Biochemist: Which surface of the target does this binder cover? The target is the Exc1 protein from Microbacteriaceae, possibly just one domain of it, and the design is an 84-residue minibinder.

Target sequence: MREWLTIQQAAFLVGRKKTSVYDWVKSGRLPSRVGVNGVTEVQSQEVLRVESSVKRGRPRGTASRNGENK

Starting binder sequence: QLLASYSPEEFSANLRGTYEVLRKKDPEFAEMLRGRIENAAKRPGTAESKSVASDLVDYVDEEDLSPELQRFVRAVKAWRAAAS

Predicted starting complex, target first:
């Protein structure tokens, strides 16, 4: 398993929007670093852990009326 | 070509084909995604499967794709743009 992912890669891994993953970083729930190309990176295991804790804390179906994902 | 014009079998085959291109380019990241790709390929035409396809196409270069896969990737990108 790759240890470090970009925000975009992390979002794809857990099936969330980039803005959700970025919010986890801003709130301090998800540690980050700046990668070699100046891009913010997060640890894959931490992304999975935070996503699991968020899923447990709220229903998935409350975000949109039609439920479609972009 | 519109994404909706793909049959379930065509969608799944093209999704798997696009994934294989990612596997050759970035095998570690592709392995992490394998479960999500397999689930999407088993449920073609769902909003979830289209979302997975939308994420996947950002990780392949169109110049590395067969003409068939290029058409699929372009259809996914067009769908994503219209659904925004």
């Amino acid at each position: 398993m790759r240890e470090w992912l970009t925000i975009q890669q992390a979002a794809f891994l857990v099936g969330r929007k980039k803005t959700s993953v970025y919010d986890w970083v801003k709130s301090g729930r998800l540690p980050s670093r700046v990668g070699v190309n100046g891009v913010t990176e997060v640890q894959s295991q931490e992304v999975l852990r935070v996503e699991s804790s968020v899923k447990r804390g709220r229903p998935r179906g409350t975000a949109s009326r039609n439920g479609e994902n972009k | 070509q519109l994404l909706a014009s793909y049959s379930p079998e065509e969608f799944s085959a093209n999704l798997r084909g696009t994934y294989e291109v990612l596997r050759k380019k970035d095998p570690e990241f592709a392995e992490m995604l394998r479960g999500r790709i397999e689930n999407a390929a088993k449920r073609p035409g769902t909003a979830e499967s289209k979302s997975v396809a939308s994420d996947l196409v950002d990780y392949v270069d169109e110049e590395d794709l067969s003409p068939e896969l290029q058409r699929f990737v372009r259809a996914v990108k067009a769908w994503r743009a219209a659904a925004s």

Structural biologist: It covers a patch near the target's N terminus: M1, R2 and L5 in loops, and Q8, Q9, F12 and L13 on a helix. The binder meets it with D26 from a loop, F29, M32, L33 and R36 from helix 2, and D55, L56 and Y59 from helix 3. All structures and binding changes here are computed rather than measured.

Biochemist: How does the first candidate, L56V, fare?

Structural biologist: Predicted affinity falls. The binder's L56 rests against the target's F12, and with valine there is no reliable model of the complex. The shorter, branched side chain may fail to reach the ring.

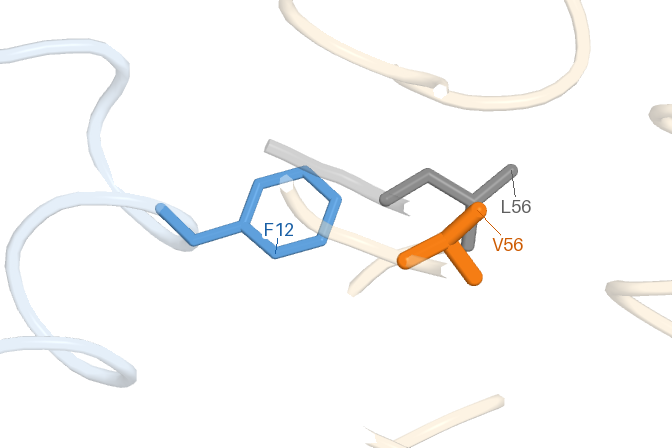
L56V beside target F12, with the old side chain in gray, the new one in orange and target residues in blue. Throughout, dashed lines are the polar contacts of just the one model drawn; the text counts only contacts that most of the models share.

Biochemist: What about Y59L, on the same helix?

Structural biologist: Predicted affinity is essentially unchanged, so tyrosine stays. It lies against target Q8, Q9 and F12 and hydrogen-bonds to the Q8 backbone. Leucine keeps only the packing with Q8 and F12, while binder F29 loses target F12 and binder M32 loses target L5. The hydrogen bond appears dispensable.

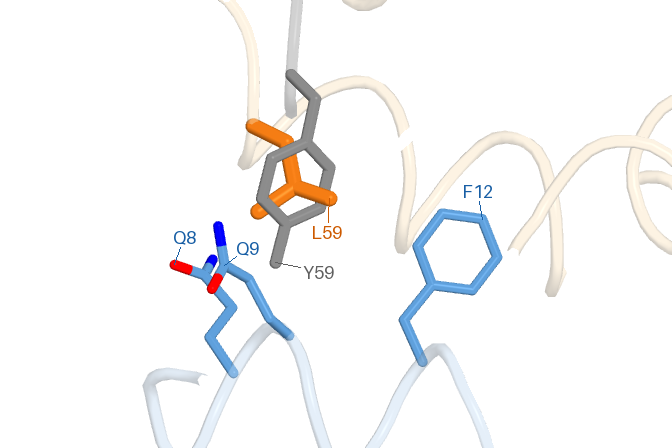
Y59L with target Q8, Q9 and F12.

Biochemist: And F29M, in helix 2?

Structural biologist: That candidate is predicted to bind far more weakly. The binder's phenylalanine covers target L5, Q9 and F12, whereas the methionine version cannot be placed with confidence. A flexible chain is probably a poor substitute for a broad, rigid ring here.

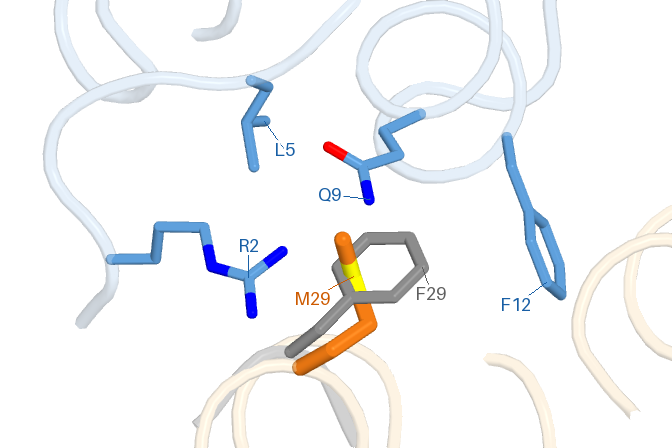
F29M laid onto the earlier design's pose, with target R2, L5, Q9 and F12.

Biochemist: What does E28Y do next door?

Structural biologist: The modelled interaction gets much weaker. Binder E28 only grazes target R2, yet tyrosine leaves the docking uncertain. Losing a negative charge near arginine might matter, but so faint a contact hardly explains the size of the drop.

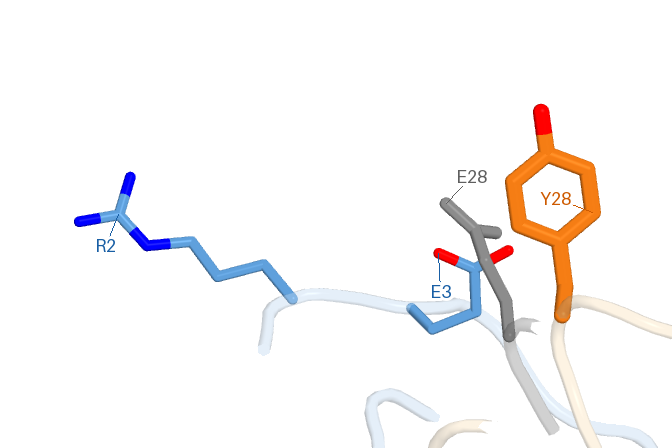
E28Y with target R2 and E3.

Biochemist: How does L33V turn out?

Structural biologist: Predicted affinity rises, making this the best design so far. In binder helix 2, leucine touches target F12 and L13, while valine touches just F12. A smaller hydrophobic group may let the surfaces settle together more comfortably, though the contacts alone don't show why.

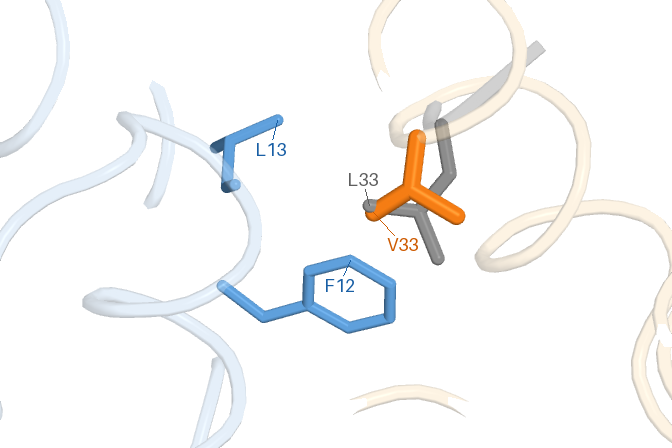
L33V with target F12 and L13.

Biochemist: With V33 carried forward, what happens with D55G?

Structural biologist: The replacement is computed to be unfavorable. Aspartate in binder helix 3 leans on target F12, and glycine scarcely reaches it, although binder V52 now meets the ring. That new contact may not make up for the lost side chain and glycine's tendency to loosen helices.

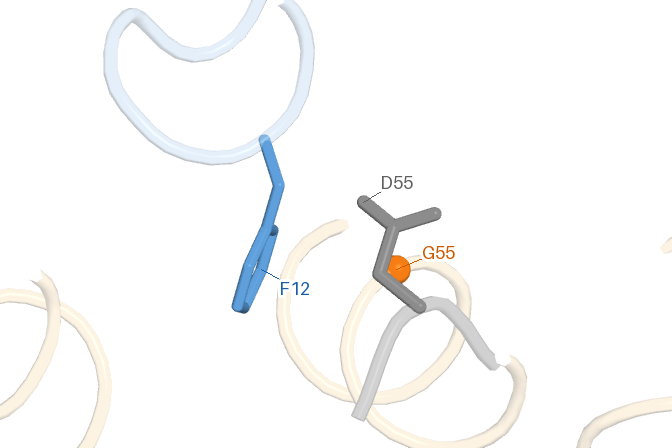
D55G with target F12.

Biochemist: And if position 33 changes again, with V33P?

Structural biologist: Predicted affinity falls sharply. Valine sits against target F12, but proline yields no dependable complex. It lacks the backbone hydrogen that a helix uses for bonding, so it probably distorts binder helix 2.

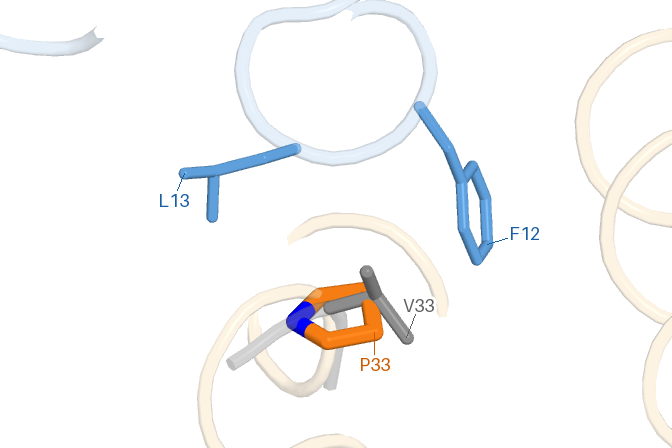
V33P with target F12 and L13.

Biochemist: What comes of L56M?

Structural biologist: This candidate is predicted to bind more weakly. Methionine contacts target F12 just as leucine does, and binder E28 even gains a hydrogen bond to the backbone of target R2. The contacts leave the loss unexplained; perhaps leucine's shape fits the ring better.

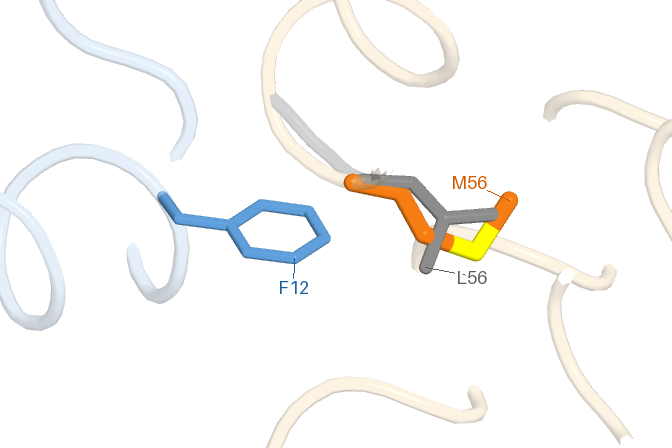
L56M with target F12, the old binder laid onto the new pose.

Biochemist: And L56Q at the same position?

Structural biologist: It is computed to be strongly unfavorable, and no convincing binding mode emerges. Glutamine puts a polar amide where leucine meets target F12. Burying that group without a hydrogen-bond partner is likely to be costly.

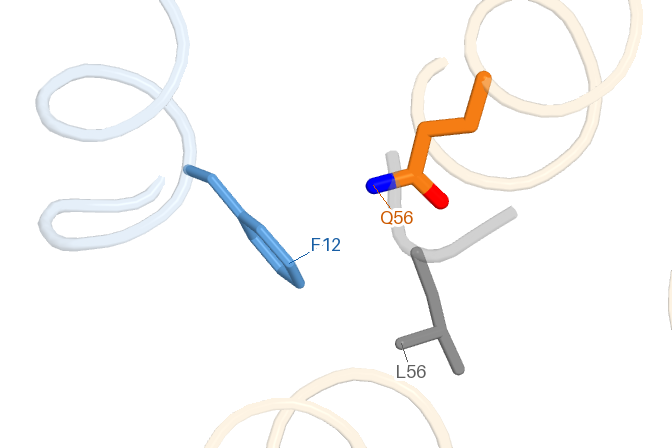
L56Q laid onto the earlier design's pose, with target F12.

Biochemist: How do F29K and L56K behave together?

Structural biologist: The modelled interaction gets far weaker, and the binder's placement becomes uncertain. Charges replace both the ring over target L5, Q9 and F12 and the leucine against F12. That presumably disrupts the hydrophobic center of the interface, though I can't divide the loss between them.

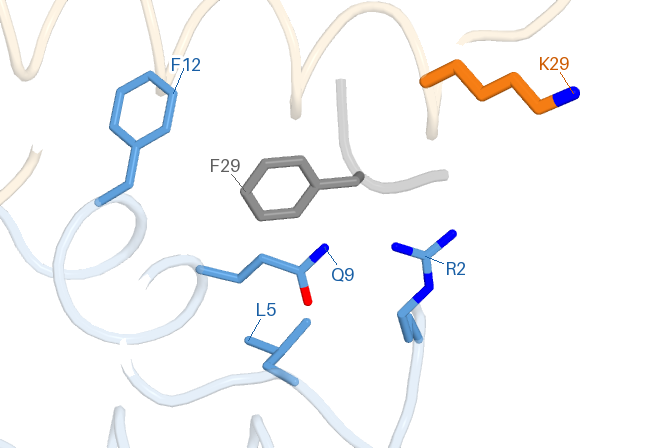
F29K laid onto the earlier design's pose, with target R2, L5, Q9 and F12.

Biochemist: What is the result for M32E?

Structural biologist: Predicted affinity falls steeply. From binder helix 2, methionine spans target M1, R2, L5 and L13, while glutamate gives no trustworthy arrangement. Despite the nearby arginine, a carboxylate seems poorly suited to this largely nonpolar spot.

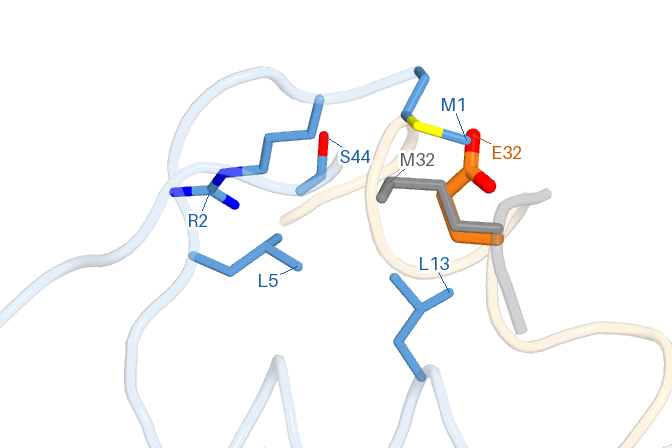
M32E with target M1, R2, L5, L13 and S44.

Biochemist: What about combining D55G and Y59L?

Structural biologist: That candidate is predicted to bind more tightly and becomes the best design so far. Leucine gives up tyrosine's hydrogen bond, which at this stage goes to the backbone of target Q9, but retains the packing with Q8, Q9 and F12. Glycine again hardly reaches target F12, binder V52 meets that ring, and binder D26 gains a hydrogen bond to target Q9.

Separately, D55G is computed to be unfavorable and Y59L, in the starting design, neutral. Trimming both side chains may let helix 3 seat differently, so the credit belongs to the pair.

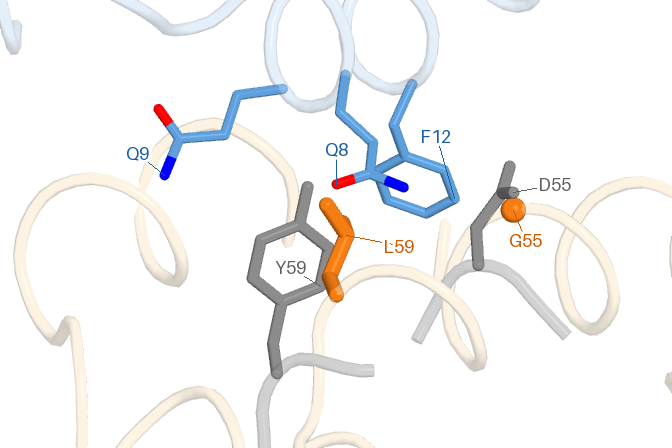
Y59L and D55G with target Q8, Q9 and F12.

Biochemist: Building on V33, G55 and L59, what does L69Q do?

Structural biologist: Predicted affinity stays about level, and the replacement isn't kept. Position 69 is in binder helix 4, where neither side chain makes a lasting contact with the target, which probably explains the indifference.

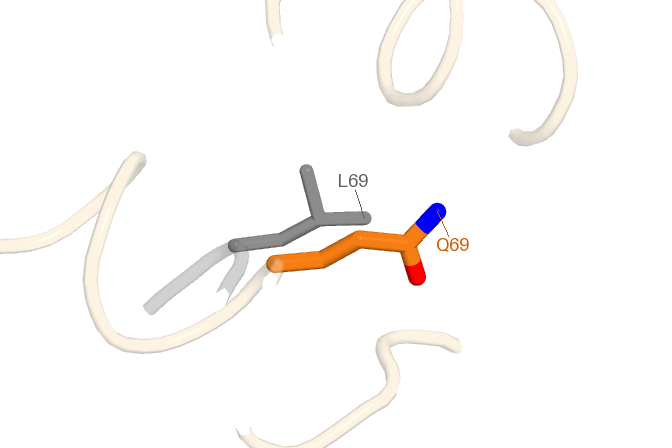
L69Q, with no target residue close enough to be drawn.

Biochemist: How does V33Y compare?

Structural biologist: It is computed to be highly unfavorable. In the best design so far, valine nestles against target F12 and L13; with tyrosine, no clear docking is found. Given valine's advantage over leucine too, I infer that there is little room here.

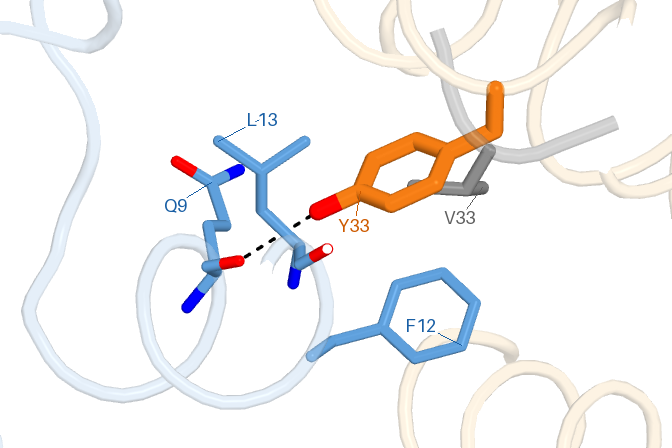
V33Y with target Q9, F12 and L13.

Biochemist: And F29K paired with R36K?

Structural biologist: The binder is predicted to bind much more weakly, and it shifts on the target. K29 abandons the ring's contacts with target L5, Q9 and F12 for a salt bridge to E3, a hydrogen bond to S44 and packing against L13. Binder K36 keeps arginine's hydrogen bond to the target F12 backbone and also rests on that residue.

Elsewhere, binder D58 engages target Q9 and binder M32 trades target M1 for V14, while binder D26 loses its links to target R2 and Q9. The new contacts apparently don't compensate for the original arrangement, though neither replacement is isolated here.

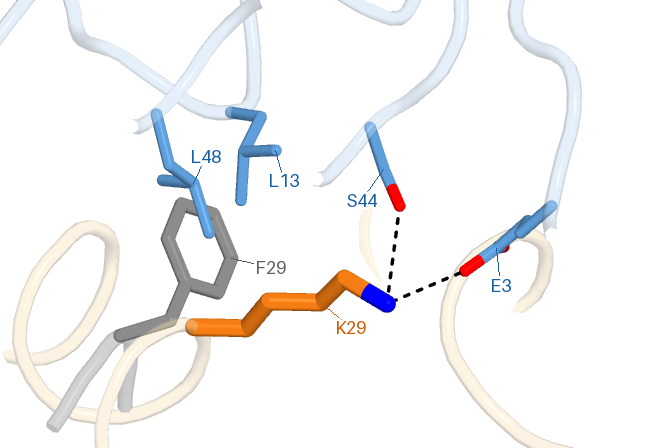
F29K with target E3, L13, S44 and L48, the old binder laid onto the new pose.

Biochemist: What happens with E28M plus G55E?

Structural biologist: Predicted affinity falls a long way. Methionine lies against target R2 as glutamate does, while the binder's new E55 and its R36 both gain packing with target F12. These contacts don't account for the drop. Removing an acid near R2 or crowding F12 with another could each contribute.

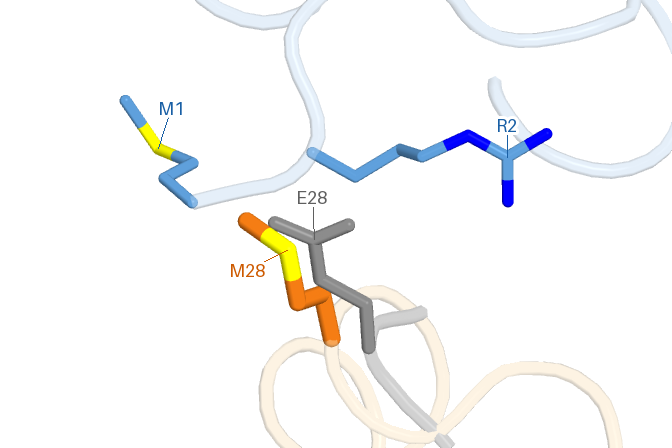
E28M with target M1 and R2.

Biochemist: How does M32K fare?

Structural biologist: The modelled interaction gets stronger, and lysine is kept. Methionine here touches target M1, R2 and L13; lysine touches M1, L13 and L48. Binder D26 gains packing with target M1 and a hydrogen bond to the R2 backbone, and binder E28 bonds to the target M1 backbone. In exchange, D26 loses target Q9, and binder F29 loses target Q9 and F12.

Lysine's long hydrocarbon stem can plausibly pack like methionine while its charged tip reaches water. Glutamate, shorter and oppositely charged, may be unable to do that, although M32E belongs to an earlier design.

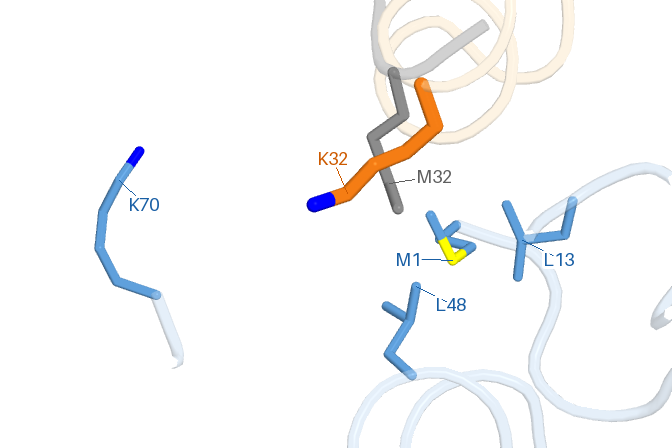
M32K with target M1, L13, L48 and K70, the old binder laid onto the new pose.

Biochemist: Which design is best overall?

Structural biologist: The one carrying M32K, L33V, D55G and Y59L. It is predicted to bind far more tightly than the starting design, and its interface is modelled with confidence.

Final binder sequence: QLLASYSPEEFSANLRGTYEVLRKKDPEFAEKVRGRIENAAKRPGTAESKSVASGLVDLVDEEDLSPELQRFVRAVKAWRAAAS

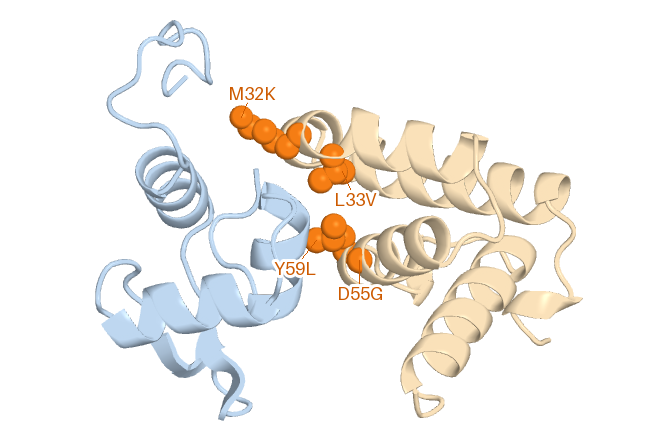
The whole final complex, with the target in pale blue, the binder in pale orange and side chains that differ from the start as orange spheres.

Biochemist: So what does this target want from a binder?

Structural biologist: The predictions favor a close hydrophobic fit around target F12, supplied by binder V33, V52, L56 and L59. Position 33 does best with compact valine, and 56 with leucine. Glycine at 55 helps only alongside leucine at 59. Next to that cluster, they favor an aromatic ring at binder 29, finally covering target M1, R2, L5 and L13, and a long side chain at binder 32, preferably lysine, reaching target M1, L13 and L48.

Polar contacts border this core. Binder D26 forms a salt bridge with target R2, and binder D26, E28 and R36 hydrogen-bond to the target's backbone. The binder's own backbone at 58 and 59 bonds to target Q9 and R2, respectively.

The predictions argue against proline or a bulky ring at 33, valine, methionine or glutamine at 56, glutamate at 32, and giving up F29 or E28. They favor a snug fit over simply adding contacts, with neighboring replacements judged together as well as alone.